# Designing a nanobody against ribonuclease P protein

The target is the ribonuclease P protein component of Endozoicomonas sp. Mp262.

Target sequence: MFDSLITTGAVNVDFVFSRKMRLCLASDFRQVFNQTEIKVSCKQLLILARRNNRQYPRLGLIVAKKHIHMATARNRTKRYIRETFRIHQDKLDSLDVVVLIRKGAKELSGTEMYQLLNCQWQRLNRYSQTAFRSDKG

Starting nanobody, numbered sequentially along the chain: EVQLQASGGGLVQPGGSLRLSCAASGITDDIAYMSWYRQAPGKQREVVATILDSGLTFYQDSVEGRFTISRDMAKNTVYLQMNSLKPEDTAVYFCNAIPYSPYDPDYWGQGTQVTVSS

Co-folded model of the target and the binder:
């Protein structure tokens, strides 16, 4: 069960999203909270990230029922997050990332959510370049 | 100006309990989550417990089942109920608040000392 240890949403079977790229354990989520190095935020979501010691990125999702009541809407939201993560993964190759969905997300159309997520992944990439490739220009 | 004030620390014997409070003032933006951290002498600061605005909570393995984080939304106050305290829980405890706004810094409070000794 890829991200079900902490989430309240329904299980989403997403075969395009590699199993190794999933934050599955509560301890994985706690490490991102404990040692957050990058925060990217907007009205609809918060992205927290930290470097990992792997050669690939990992993704954890928190889409709480309190913020998005309908299970189908939660599953659709998780799908958008995973799909956009997959598209941007070459720029995230050493980050453990947790996405927290806010109340404002329920008001977005699918197109709006997709565009918003792409923008936030780009922001995450820019912040990681600044944070980790500091000083030697 | 945003200020976080942690209180409720003290000296307690093993097996005892303490309740920490962290009151936030001056906050004008939504807070995504609030956390308790602790730092023991010679160790790095570590997250003990986190509570999200959704009510979802996360705990460090060593304290799960013994500590409970809670939040008074009306007062922007987070609490840490610490039961079954052990000597290894001895540390300075800090609270922080993480705003949703990307333009606001993370907010940190002054620490409060917790000492567990027989």
């Amino acid at each position: 069960m890829f991200d079900s240890l902490i989430t309240t949403g329904a299980v989403n079977v997403d075969f395009v999203f590699s199993r190794k790229m999933r934050l599955c354990l509560a301890s994985d989520f706690r490490q991102v909270f404990n040692q957050t190095e990058i925060k990217v935020s907007c009205k609809q979501l918060l992205i927290l990230a930290r470097r990992n010691n792997r050669q690939y990125p990992r993704l954890g999702l928190i889409v709480a029922k309190k913020h998005i009541h309908m299970a189908t809407a939660r599953n659709r939201t998780k799908r958008y997050i995973r799909e956009t993560f997959r598209i941007h993964q070459d720029k995230l190759d050493s980050l453990d990332v947790v996405v927290l969905i806010r109340k404002g997300a329920k008001e977005l159309s699918g197109t709006e959510m997709y565009q918003l997520l792409n923008c936030q992944w780009q922001r995450l990439n820019r912040y990681s370049q600044t944070a980790f490739r500091s000083d030697k220009g | 100006e945003v200020q976080l004030q942690a209180s409720g620390g003290g000296l307690v014997q093993p097996g005892g309990s303490l309740r920490l409070s962290c009151a936030a003032s001056g906050i004008t933006d939504d807070i995504a989550y609030m956390s308790w951290y602790r730092q023991a002498p010679g160790k790095q600061r570590e997250v003990v417990a986190t509570i999200l605005d959704s009510g979802l909570t996360f705990y460090q393995d060593s304290v799960e089942g013994r500590f409970t984080i809670s939040r008074d939304m009306a007062k922007n106050t987070v609490y840490l109920q610490m039961n079954s305290l052990k000597p290894e829980d001895t540390a300075v405890y800090f609270c922080n608040a993480i705003p949703y706004s990307p333009y606001d810094p993370d907010y940190w409070g002054q620490g409060t000392q917790v000492t567990v000794s027989s």

Every structure and binding effect here comes from computation, not experiment.

## CDR2 and the accompanying loops

What is the predicted consequence of S54D/Y100F for binding to the target?

Reduced binding. In the starting design, binder Ser54 in CDR2 only grazes target Ala64, Lys66 and His67. Binder Tyr100 in CDR3 rests against target Leu46 and Arg102 and forms a backbone hydrogen bond to Ser41. The swaps add a negative charge and remove the ring's hydroxyl, but the variant cannot be placed reliably, and neither can be blamed alone. The starting design remains the parent, the best design so far on which each round builds.

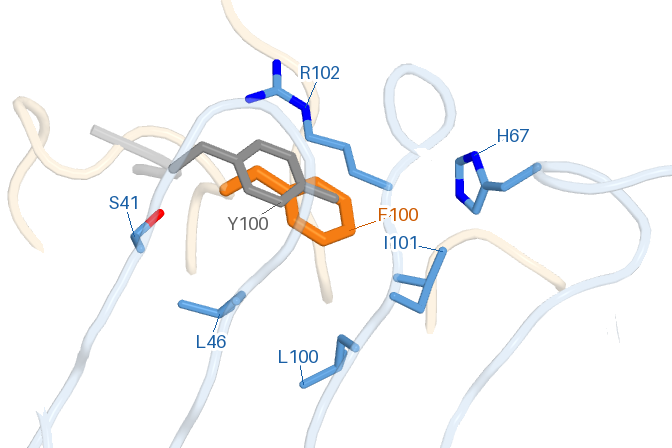
Y100F near target Ser41, Leu46 and Arg102, with the old side chain in gray, the new one in orange and target residues in blue. The close-ups each come from a single predicted structure, whose polar contacts are dashed; the text follows the consensus of the predictions, so the two can differ.

Does F58S reduce the binder's predicted affinity for the target?

Yes, modelled affinity decreases. Binder Phe58 in CDR2 nestles among target Phe29, Arg30, Phe33 and Ile62, a largely hydrophobic patch. With serine there, no dependable binding geometry emerges. A small polar side chain probably cannot cover the surface that the ring buries.

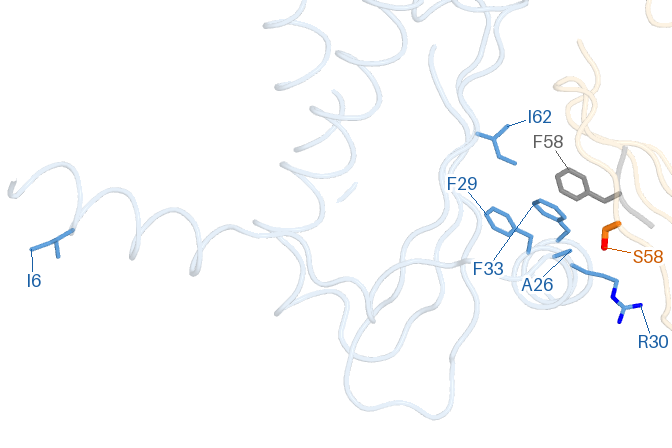
F58S beside target Phe29, Arg30, Phe33 and Ile62.

Does F58Y compromise binding relative to the parent?

Yes, it is predicted to. Tyrosine keeps the ring that meets target Phe29 and Phe33 and adds only a hydroxyl, yet the binder's placement becomes uncertain. Burying a hydroxyl without a partner is costly, so the two rounds together suggest that this patch prefers a ring with no polar tip.

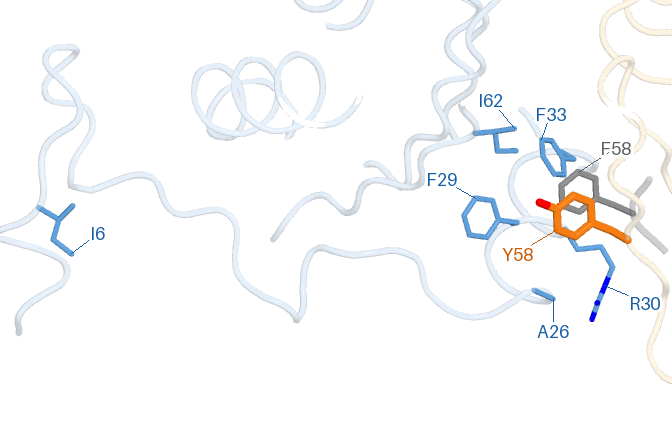
F58Y with target Phe29, Arg30, Phe33 and Ile62.

What is the verdict on D30P/Y100F: tighter, looser or the same binding?

Looser, by prediction. Binder Asp30 in CDR1 forms a salt bridge with target Arg102, which binder Tyr100 also touches. Proline gives up that charge and restricts the backbone, while phenylalanine makes the ring less polar. Both swaps alter partners of one arginine, and without a trustworthy structure their effects stay entangled.

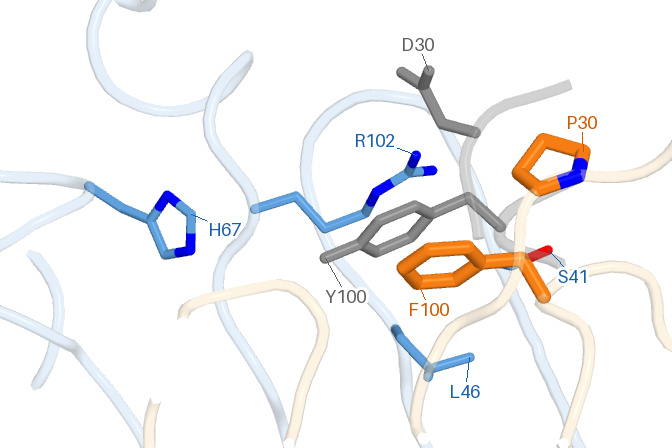
D30P/Y100F near target Ser41, Leu46 and Arg102.

Does D30P/I98V weaken the interaction between binder and target?

Yes, the computed interaction weakens. Besides giving up the salt bridge to target Arg102, this variant shortens binder Ile98, a CDR3 residue lying against target Lys39. Its new contacts cannot be established. D30P has now appeared in two losing pairs, but never alone, so its own effect is unknown.

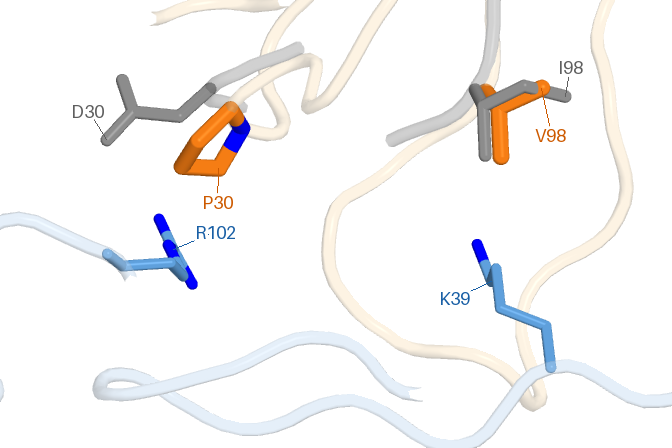
D30P/I98V overlaid on the parent's pose, with target Lys39 and Arg102.

Should S54Y take priority when choosing which binders to make?

No, predicted binding falls. Binder Ser54 hardly reaches target Ala64, Lys66 and His67, and a larger residue could in principle close the gap. Tyrosine instead leaves the complex poorly defined, perhaps because its ring is too bulky for this part of CDR2.

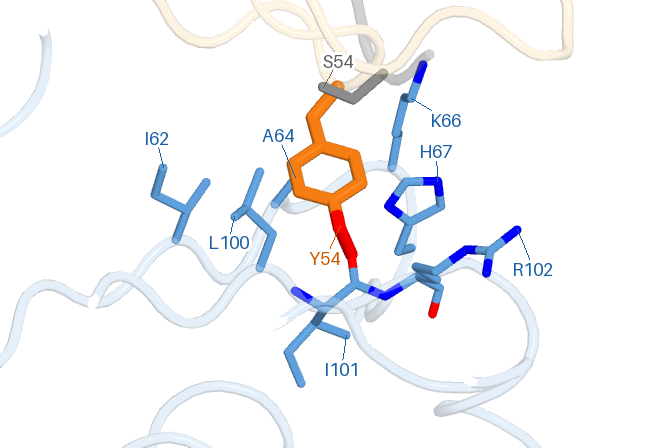
S54Y near target Ala64, Lys66 and His67.

What is the predicted consequence of S54I for binding?

Reduced binding. Isoleucine puts a branched hydrocarbon where the binder's serine skims target Lys66 and His67, and no convincing arrangement results. Taken with tyrosine, this suggests that large, mostly nonpolar side chains are a poor match for this polar, positively charged edge.

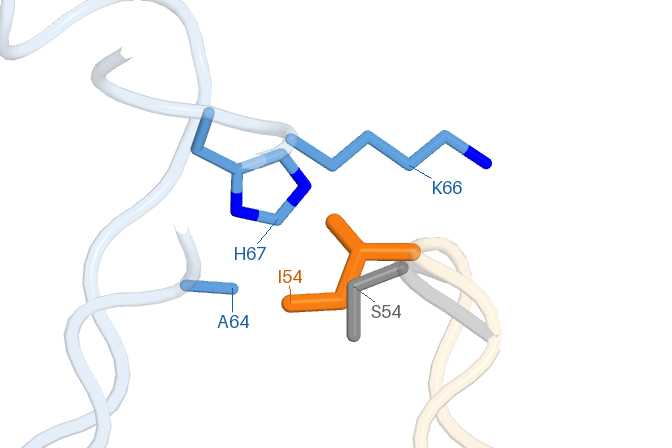
S54I overlaid on the parent's pose, with target Ala64, Lys66 and His67.

## CDR1 and CDR3 along the target's strands

Does A32L/Y100F reduce the binder's affinity for the target?

Yes, affinity is predicted to drop. Binder Ala32 in CDR1 makes only glancing contact with target Leu46, against which binder Tyr100 also sits. Leucine might crowd that shared space, but the variant has no reliable structure to show it, and the second swap prevents a firm attribution.

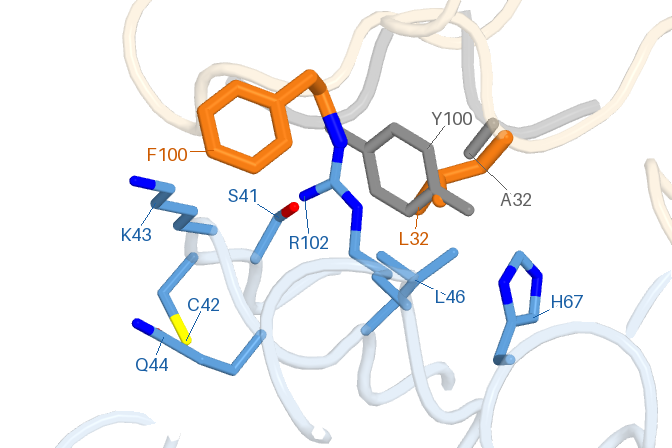
A32L/Y100F near target Ser41, Leu46 and Arg102.

Does D30H/Y100P compromise binding relative to the parent?

Yes, modelled binding suffers. Histidine cannot reproduce binder Asp30's salt bridge with target Arg102. Proline removes the ring that covers target Leu46 and constrains a backbone that hydrogen-bonds to target Ser41. Any of these could matter, and the variant's geometry is unresolved. The starting design is still the parent.

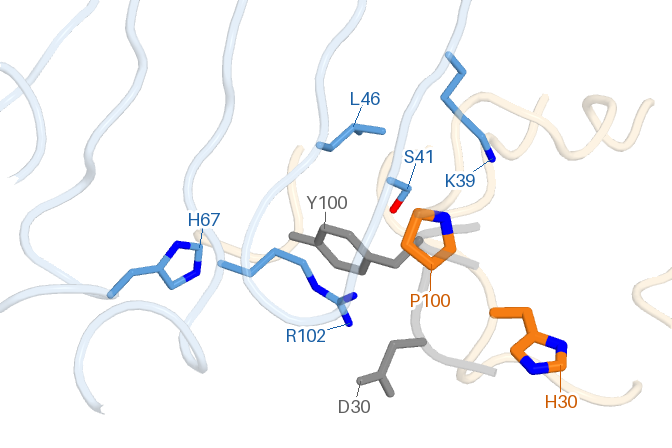
D30H/Y100P overlaid on the parent's pose, with target Ser41, Leu46 and Arg102.

What is the verdict on D30P/P99V: tighter, looser or the same binding?

Much tighter, by prediction, and this variant becomes the parent. Binder Pro30 leans on target Arg102 in place of the salt bridge. In CDR3, where Pro99 only brushes target Lys39, Val99 makes a backbone hydrogen bond to target Ser41. Valine has the backbone NH that proline lacks and favors an extended shape, which may help the loop lie along the target's strand.

The interface also shifts elsewhere. Binder Ile98 reaches target Leu46, and binder Tyr100 reaches target Lys43. On the cost side, binder Leu56 leaves target Ile62, binder Pro102 leaves target Ser41, and binder Tyr59 loses its backbone hydrogen bond to target Arg30. Binder Arg71 also approaches the like-charged target Lys66. The new hydrogen bond is an appealing explanation for the gain, but neither swap is tested alone.

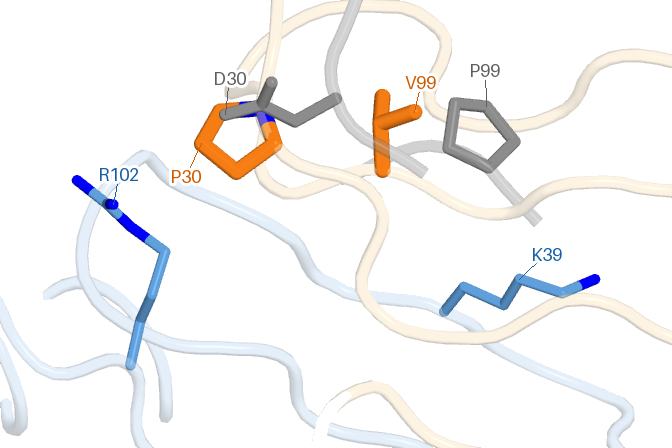
D30P/P99V with target Lys39 and Arg102.

Does S101D weaken the interaction between binder and target?

Yes, the predicted interaction weakens greatly. In the parent, binder Ser101 in CDR3 also forms a backbone hydrogen bond to target Ser41. Aspartate could in principle keep that bond, yet the binder no longer settles into a clear position. A larger, charged side chain may be hard to accommodate where the chains run so close.

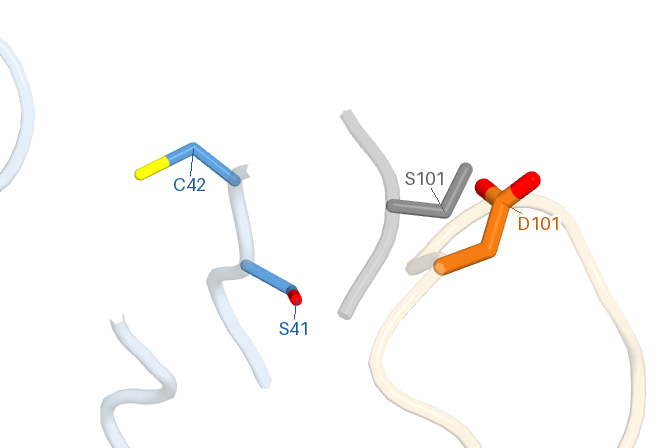
S101D beside target Ser41 and Cys42.

## Across CDR1, CDR2 and CDR3

Should S54D/Y100F, made on the current parent, take priority when choosing which binders to make?

Yes, predicted binding rises, and both swaps are carried forward. Binder Asp54 sits against target Ala64 and Lys66, which serine scarcely reaches. Its negative charge plausibly suits the lysine, although no salt bridge appears. Binder Phe100 keeps tyrosine's contacts with target Lys43, Leu45, Leu46 and Arg102, so these do not need the hydroxyl.

The credit cannot be divided between the swaps. The same pair loses on the starting design, however, so its value depends on the background, here supplied by D30P/P99V.

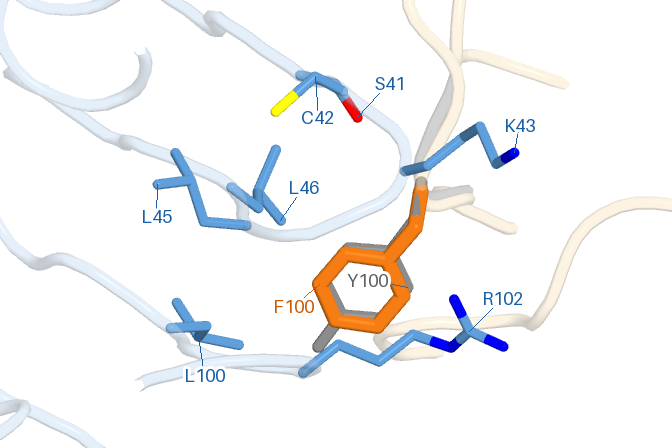
Y100F among target Lys43, Leu45, Leu46 and Arg102.

What is the predicted consequence of Y103G for binding?

Reduced binding. Neither tyrosine nor glycine at this CDR3 position keeps a lasting contact with the target, and binder Pro102 even gains a backbone hydrogen bond to target Arg123. The contacts do not explain the loss. One possibility is that glycine makes the loop more flexible and costlier to order.

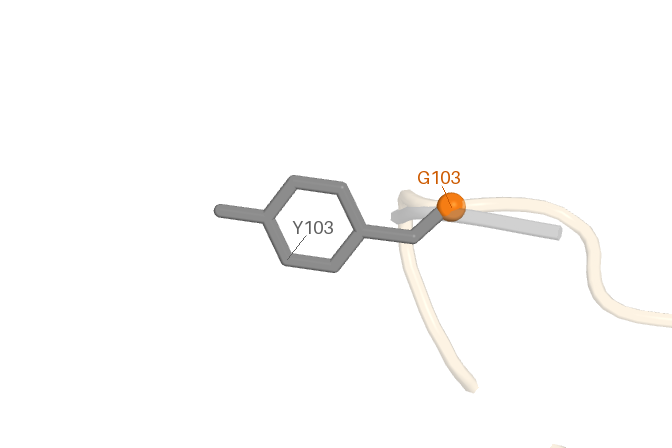
Y103G, with no target residue near enough to be drawn.

Does Y33R/Y59F reduce the binder's affinity for the target?

Yes, computed affinity falls sharply. Binder Tyr33 in CDR1 lies on target Phe33, Leu46 and Leu48, whereas binder Tyr59 in CDR2 only skirts target Arg30 and Asn34. The variant yields no credible complex. Placing a charged arginine on three hydrophobic residues is the likelier cause, though this round does not isolate it.

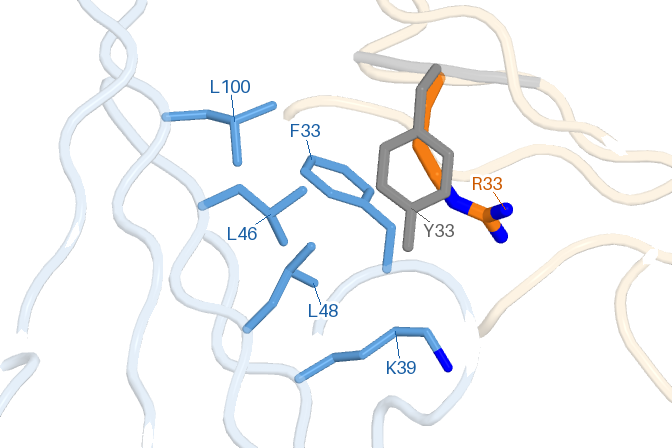
Y33R overlaid on the parent's pose, with target Phe33, Leu46 and Leu48.

Does D106E compromise binding relative to the parent?

No, predicted binding roughly matches it. Binder Asp106 in CDR3 forms a salt bridge with target Lys39, and glutamate preserves it. The flexible lysine can probably adjust to either length of acid. With no clear gain, the parent keeps Asp106.

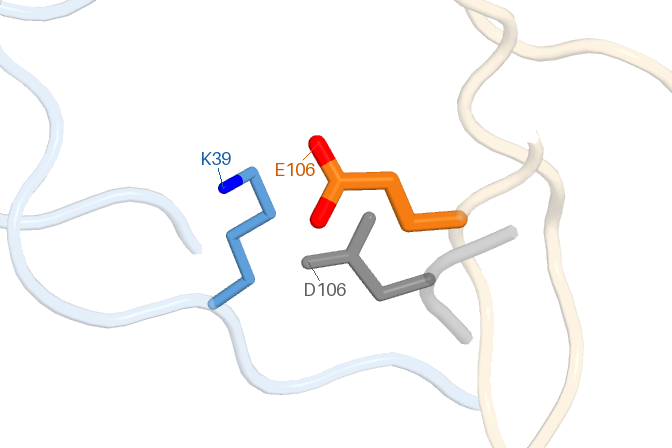
D106E beside target Lys39.

What is the verdict on I98V: tighter, looser or the same binding?

Tighter, by prediction, and the swap joins the parent. Binder Val98 retains isoleucine's contacts with target Lys39 and Leu46, while binder Pro105 and Asp106 now press against that lysine too. Trimming one carbon may let CDR3 close more snugly around it. The earlier loss with D30P/I98V, on a different parent, is thus a poor guide to this swap alone.

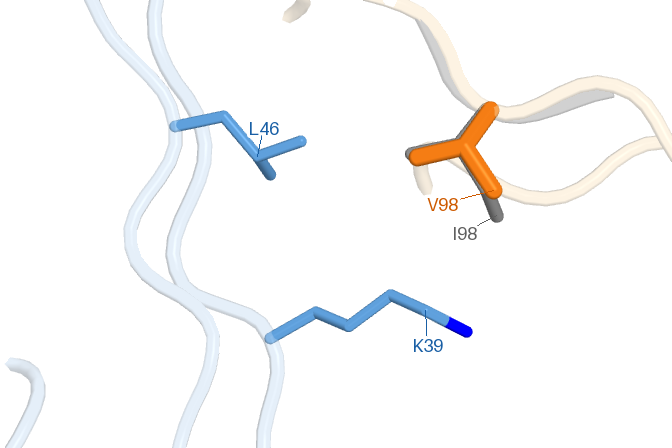
I98V with target Lys39 and Leu46.

Does Y33T weaken the interaction between binder and target?

Yes, the modelled interaction weakens severely. Threonine is probably too short to replace binder Tyr33's ring across target Phe33, Leu46 and Leu48, and no reliable fit is found. This single swap shows that the position matters on its own. Along with the arginine variant, it suggests a need for a broad, uncharged surface.

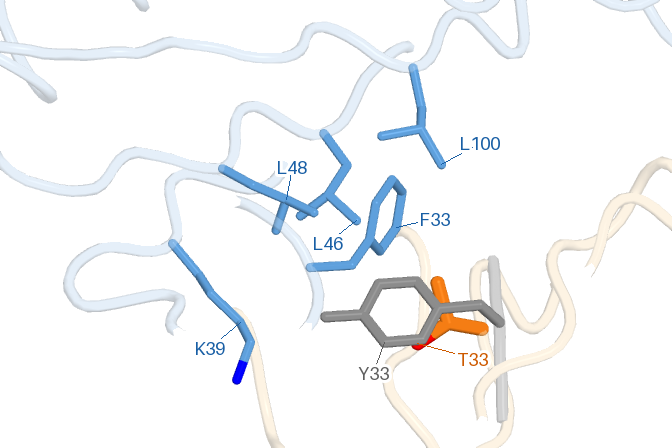
Y33T overlaid on the parent's pose, with target Phe33, Leu46 and Leu48.

Should F58Q/V98W take priority when choosing which binders to make?

No, expected binding falls steeply. Glutamine puts a polar amide where binder Phe58 meets target Phe29, Arg30 and Phe33. Tryptophan adds considerable bulk where binder Val98 fits against target Lys39 and Leu46. Both run against the preferences suggested by earlier rounds, but the complex is too uncertain to show which matters more.

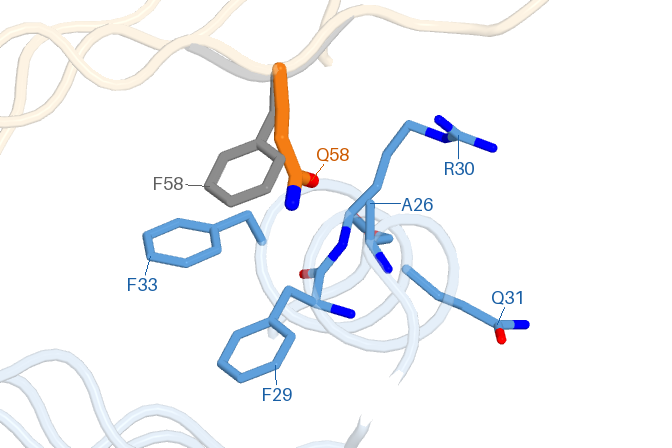
F58Q overlaid on the parent's pose, with target Phe29, Arg30 and Phe33.

## The whole interface

The best design carries D30P/S54D/I98V/P99V/Y100F. It has a confidently modelled interface and is predicted to bind far better than the starting nanobody.

Final sequence: EVQLQASGGGLVQPGGSLRLSCAASGITDPIAYMSWYRQAPGKQREVVATILDDGLTFYQDSVEGRFTISRDMAKNTVYLQMNSLKPEDTAVYFCNAVVFSPYDPDYWGQGTQVTVSS

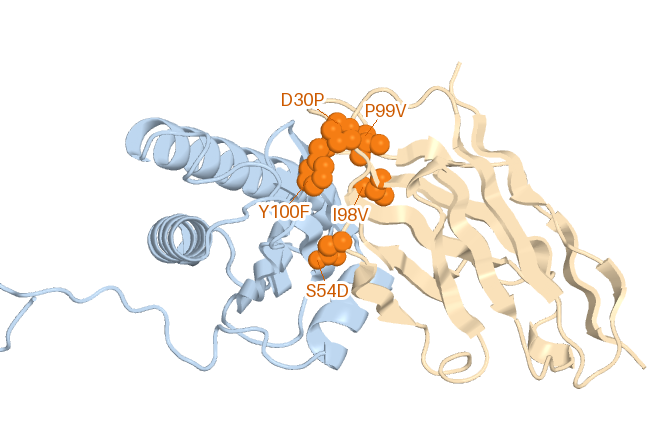
The final complex, with the target in pale blue, the binder in pale orange and side chains that differ from the start as orange spheres.

The predictions favor aromatic rings over this target's hydrophobic surface: binder Tyr33 on target Phe33, Leu46 and Leu48, binder Phe58 on target Phe29 and Phe33, and binder Phe100 among target Lys43, Leu45, Leu46 and Arg102. They also favor a close-fitting CDR3, with compact Val98 against target Lys39 and Leu46, and binder Val99 and Ser101 making backbone hydrogen bonds to target Ser41. Alongside that loop, the binder can trade its salt bridge to target Arg102 for packing by proline at position 30.

Acidic residues appear to suit the target's basic side chains. Binder Asp54 lies by target Lys66, framework Asp61 and Glu64 pair with target Arg30, and either aspartate or glutamate at binder position 106 pairs with target Lys39.

On the binder, the predictions disfavor small or charged replacements for Tyr33, polar groups at 58, bulky nonpolar residues at 54, aspartate at 101 and glycine at 103. Tryptophan at 98 and proline at 100 also look unpromising, although each is tested only as part of a pair.